# Side-chain substitutions in a minibinder against a Paenibacillus protein

The target is the bacteriophage lambda Replication protein O N-terminal domain-containing protein from Paenibacillus.

Target sequence: MMESDKNLEFPNEVVDFLGKRIPKEMIDVFTVIWNYRKDGINWTELTKTVGDRYKVEKALLVLETIGFVSVESTINKREKKYIPDETRGLQLAKFIRSQKEQPASEEPGYQE

Starting minibinder sequence: SAKAKLSPAAQRRYMQRLARKIARALWLMRIDFDEPGEGEPTFEGFAKQFRIDGKELGMSEEETEEIIEEVRNQ

All structures and binding effects described here, however plausible, are computed predictions and not measurements.

## E38K

Binder E38 lies in a loop and makes no lasting contact with the target. Reversing its charge leaves predicted binding essentially unchanged. K38 finds no partner either, which probably explains the indifference, and the starting sequence remains the working design.

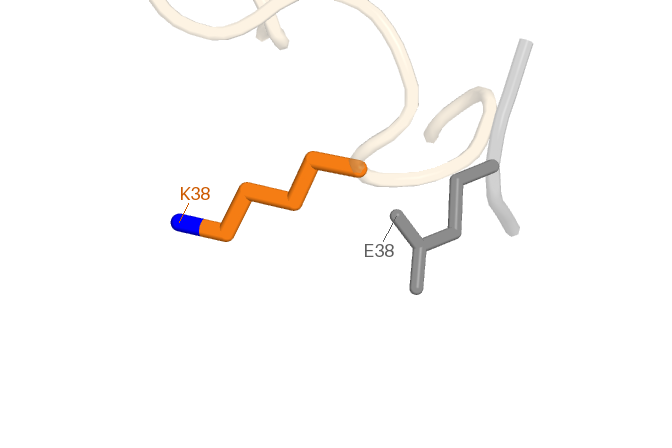
E38K, with the old side chain in gray and the new in orange; target residues, blue in other close-ups, are too distant to appear. Each close-up shows one of several predicted models, with close polar atoms joined by dashes; only those that persist from model to model count as bonds in the text.

## R17M and F33Y

In the binder, R17 of helix 1 forms a salt bridge with target D5, while the backbone of loop residue F33 hydrogen-bonds to target Y54. With both replaced, predicted binding is about the same. M17 rests against D5, and Y33 keeps the backbone bond while also leaning on Y54. The substitutions could be individually neutral or could offset each other; neither is kept.

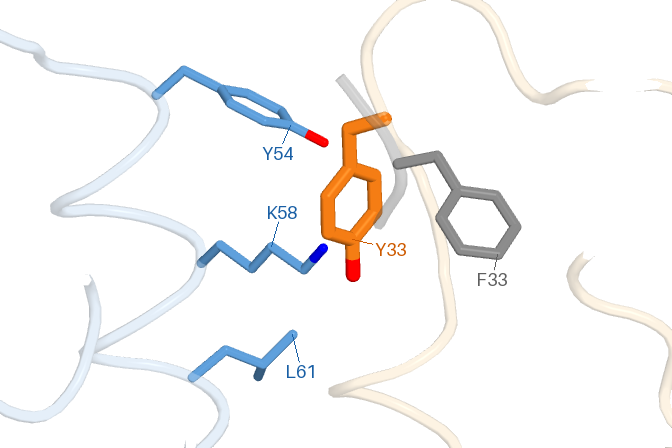
F33Y with target Y54, K58 and L61.

## L26A

L26, on binder helix 1, sits against target F17. Shortening it to alanine is predicted to weaken binding greatly. The variant cannot be placed reliably on the target, so its contacts are unknown. A methyl group is probably too small to replace leucine's hydrophobic contact with the ring, and L26 stays.

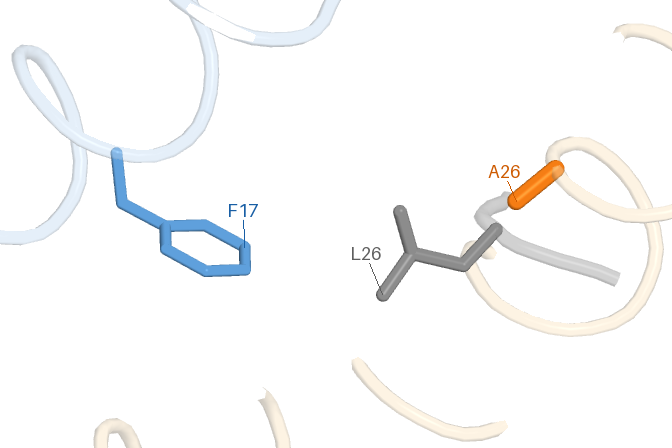
L26A with target F17.

## D53M

On binder helix 2, D53 touches target F17 and pairs with the positive charge of target R21. Predicted binding is reduced with methionine here. M53 still meets F17, but the salt bridge disappears and the binder shifts, taking its L26 and L57 off that ring. The charge pair may help hold the binder in position, and the working design keeps D53.

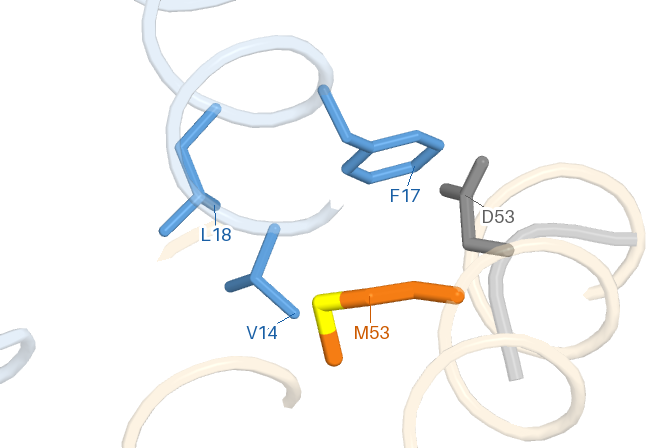
D53M with target V14, F17 and L18.

## L28V and L57A

This variant shortens two binder leucines: L28 in helix 1, which contacts target L61, and L57 in helix 2, which contacts target F17. Predicted binding falls sharply, and no dependable bound arrangement emerges. Loss of hydrophobic packing is a likely cause, although the damage cannot be assigned to either substitution alone. Both leucines are retained.

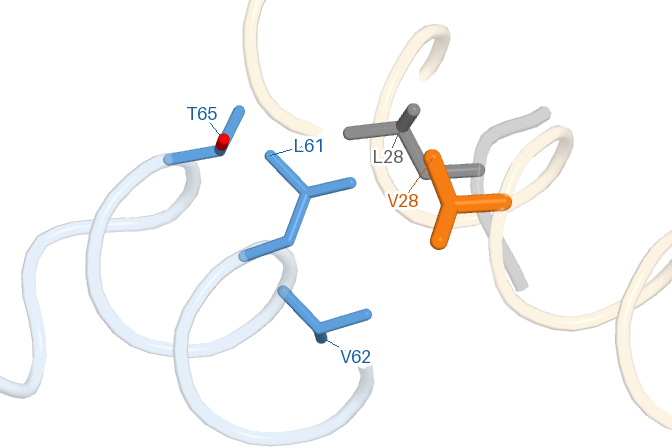
L28V with target L61, V62 and T65.

## D32F

D32, at the end of binder helix 1, makes backbone hydrogen bonds to target Y54 and K58. Phenylalanine at this position is predicted to strengthen binding greatly, and the variant becomes the working design.

F32 lies against target K58, L61 and V62. Elsewhere, binder L28 reaches target V62, binder I22 reaches target F17, and binder Y14 gains a hydrogen bond to target R88, while the backbone bonds to Y54 are lost. Leucine, valine and the hydrocarbon stem of lysine offer a largely nonpolar surface, which probably suits a hydrophobic side chain better than a carboxylate that is costly to strip of water.

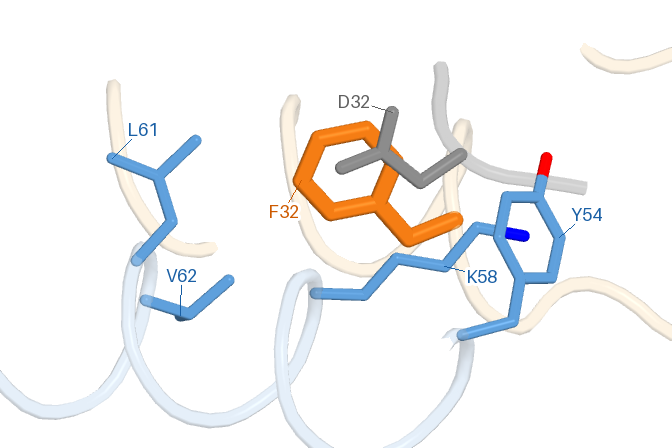
D32F with target Y54, K58, L61 and V62.

## K3Y

K3, in the binder's N-terminal loop, has no consistent partner on the target. Predicted binding is improved by tyrosine, so K3Y joins D32F in the working design. Y3 settles against target E9 and P11 and forms a backbone hydrogen bond to E9, and binder S1 and A2 now bond to E9 too. Aromatic rings often sit well against proline, and this one may anchor an otherwise loose terminus.

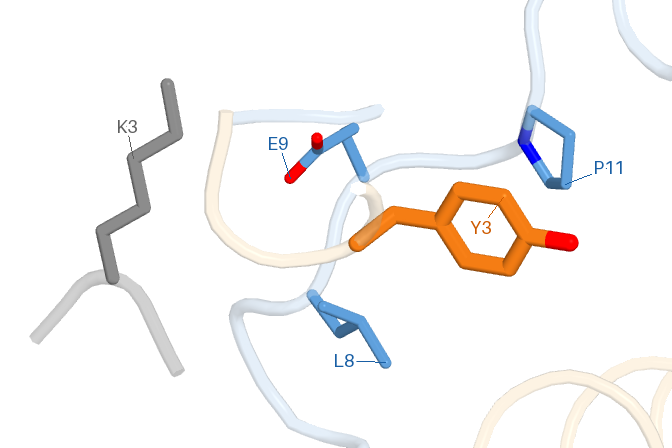
K3Y with target L8, E9 and P11.

## F33Y

In the working design, binder loop residue F33 now nestles among target P23, E25, M26, K58 and A59. Tyrosine, introduced alone this time, makes no appreciable difference to predicted binding. Y33 keeps most of that packing and hydrogen-bonds to the backbone of A59. The new bond may only repay the cost of burying a hydroxyl, and F33 remains.

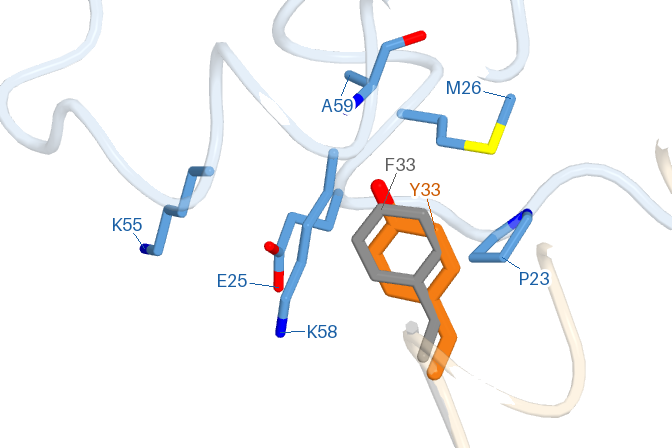
F33Y with target P23, E25, M26, K55, K58 and A59.

## L57K

Binder L57, which rests on target F17 from helix 2, is changed to lysine. The substitution is predicted to weaken binding and is set aside. K57 only grazes F17, and neighboring binder E56 loses both its F17 contact and its salt bridge to target R21. Position 57 appears to need nonpolar bulk, a reading consistent with the earlier variant containing L57A.

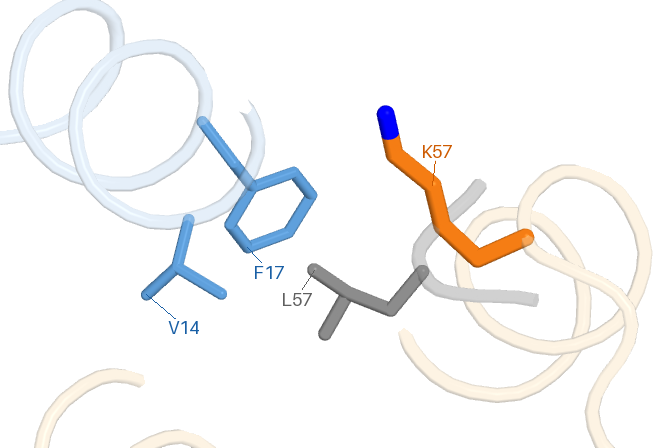
L57K with target V14 and F17.

## A25Y

The small A25 of binder helix 1 touches target I66. With tyrosine in its place, predicted binding is reduced. Y25 reaches target L18, M26 and V62 as well as I66, but binder L28 and F32 lose target V62, and binder M29 loses target I22. The large ring seems to gain its contacts by displacing well-seated neighbors, so alanine stays.

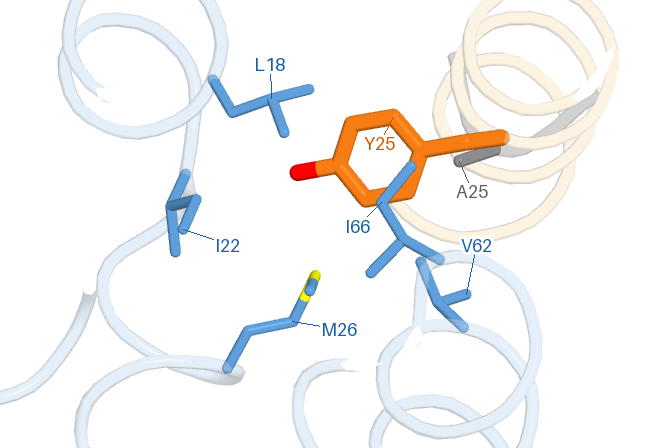
A25Y with target L18, I22, M26, V62 and I66.

## L26I

L26 of binder helix 1 now contacts both F17 and R21 of the target. Exchanging it for its isomer leaves predicted binding about level. I26 holds the same partners, and binder I22 and L57 pick up target V14. Taken with L26A, this suggests that sufficient hydrophobic volume matters more here than exact branching. The working design keeps leucine.

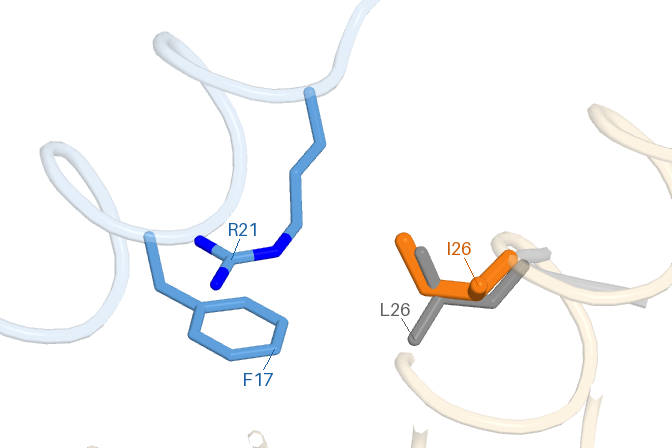
L26I with target F17 and R21.

## E56K

Binder E56, in helix 2, lies along target F17 and forms a salt bridge with target R21. Predicted binding is effectively unchanged by lysine, which is not adopted. K56 maintains the F17 contact while bringing a positive charge near R21. This salt bridge therefore looks dispensable, perhaps because water screens the charges, and its loss is unlikely to explain the L57K result by itself.

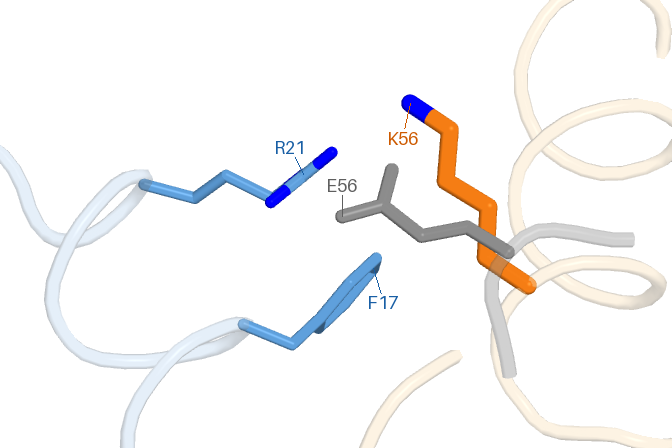
E56K with target F17 and R21.

## F32L

F32, closing binder helix 1, covers target K58, L61 and V62. Leucine is predicted to bind about as well. L32 touches K58 and makes a backbone hydrogen bond to it, without retaining the L61 and V62 contacts. The benefit of D32F may thus owe more to replacing aspartate with a hydrophobic residue than to the ring itself. F32 is carried forward.

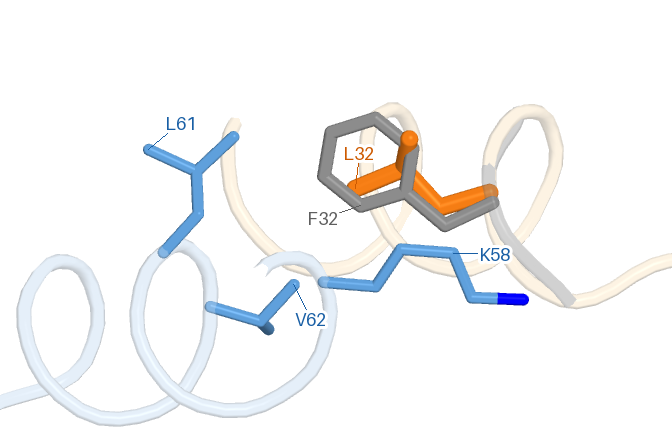
F32L with target K58, L61 and V62.

## A19Q and D34P

Neither A19 in binder helix 1 nor D34 in the following loop has a persistent target contact in the working design. Together, the substitutions are predicted to strengthen binding, and both enter the working design.

Q19 and P34 also lack stable target contacts, so direct interactions do not explain the gain. Elsewhere, binder I22 meets target V14, binder D53 adds packing against target R21, and binder E56 gains a salt bridge to target K20. Proline might stiffen the loop, and it removes an acid that lay near target E25 in the starting design, but neither substitution can be credited separately.

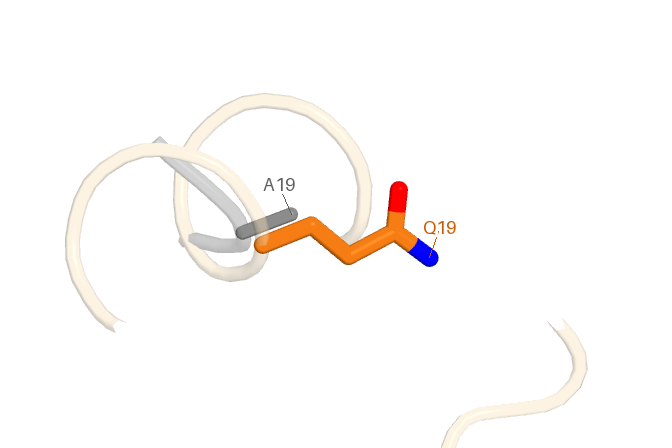
A19Q, with no target residue near enough to be drawn.

## D53Y

D53 of binder helix 2 now lies against target F17 and R21 and retains its salt bridge to R21. Tyrosine reduces predicted binding and is not kept. Y53 touches both residues but cannot supply the charge pair. Binder E56 also loses target F17 and K20, and binder L57 loses target V14. Since methionine fares poorly here too, the negative charge is probably what matters.

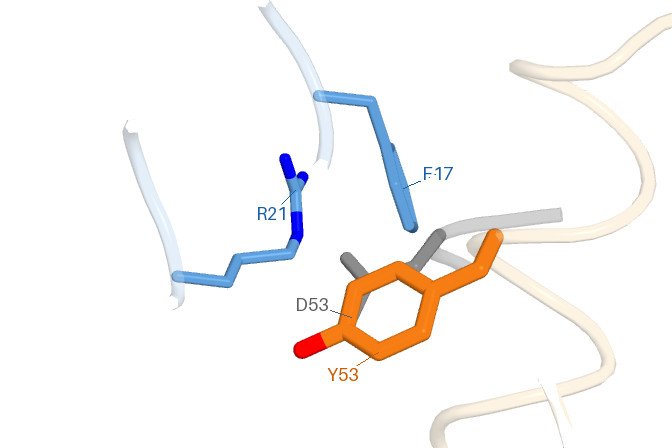
D53Y with target F17 and R21.

## S1D

S1, at the tip of the binder's N-terminal loop, hydrogen-bonds to target E9. Aspartate has no clear effect on predicted binding. D1 gives up the bond and places a negative charge near E9, something a mobile chain end can probably accommodate. Serine is retained.

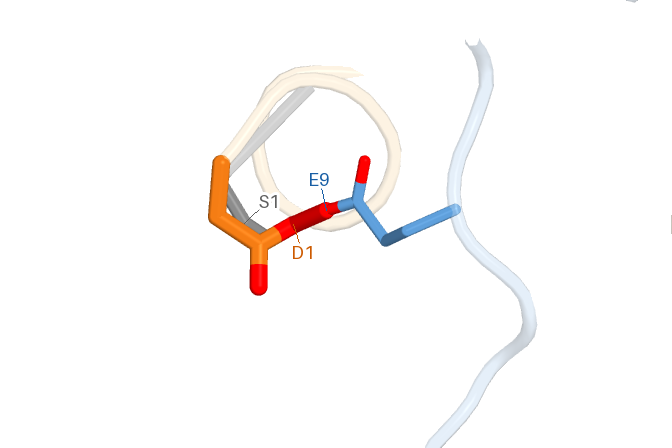
S1D with target E9.

## The final design

The best design of the series carries K3Y, A19Q, D32F and D34P. Its predicted binding is greatly improved over the start, and its interface is modelled with confidence.

Final minibinder sequence: SAYAKLSPAAQRRYMQRLQRKIARALWLMRIFFPEPGEGEPTFEGFAKQFRIDGKELGMSEEETEEIIEEVRNQ

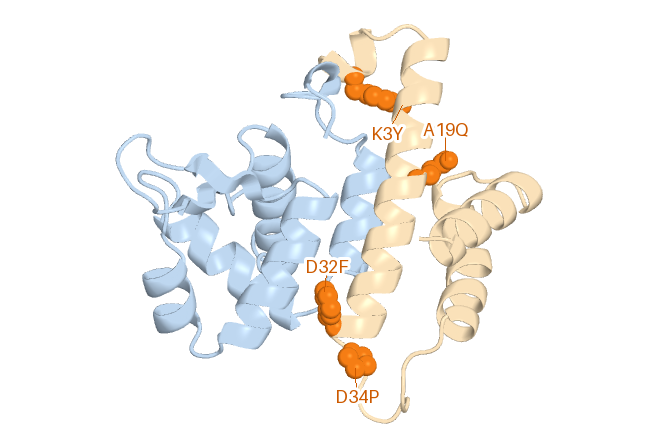
The final complex, with the target in pale blue, the binder in pale orange and the side chains that differ from the start as orange spheres.

## What this target wants from a binder

The predictions favor hydrophobic coverage of two target surfaces. Around target F17, that means leucine or isoleucine at binder position 26 and leucine at 57. Near target K58, L61 and V62, it means phenylalanine or leucine at binder position 32. Binder I22, L28, M29 and F33 fill out the modelled interface, and position 33 accepts tyrosine as readily as phenylalanine.

Beyond this core, the predictions favor aspartate at binder position 53 to pair with target R21, and tyrosine at position 3 against target E9 and P11. Binder Q19 and P34 are favored as a pair, for reasons that remain uncertain, while charge changes at positions 1, 38 and 56 matter little.

The changes to avoid, on these predictions, are shrinking the binder's interface leucines, placing aspartate at 32 or lysine at 57, trading the charge at 53 for bulk, and crowding position 25 with a large ring where alanine already fits.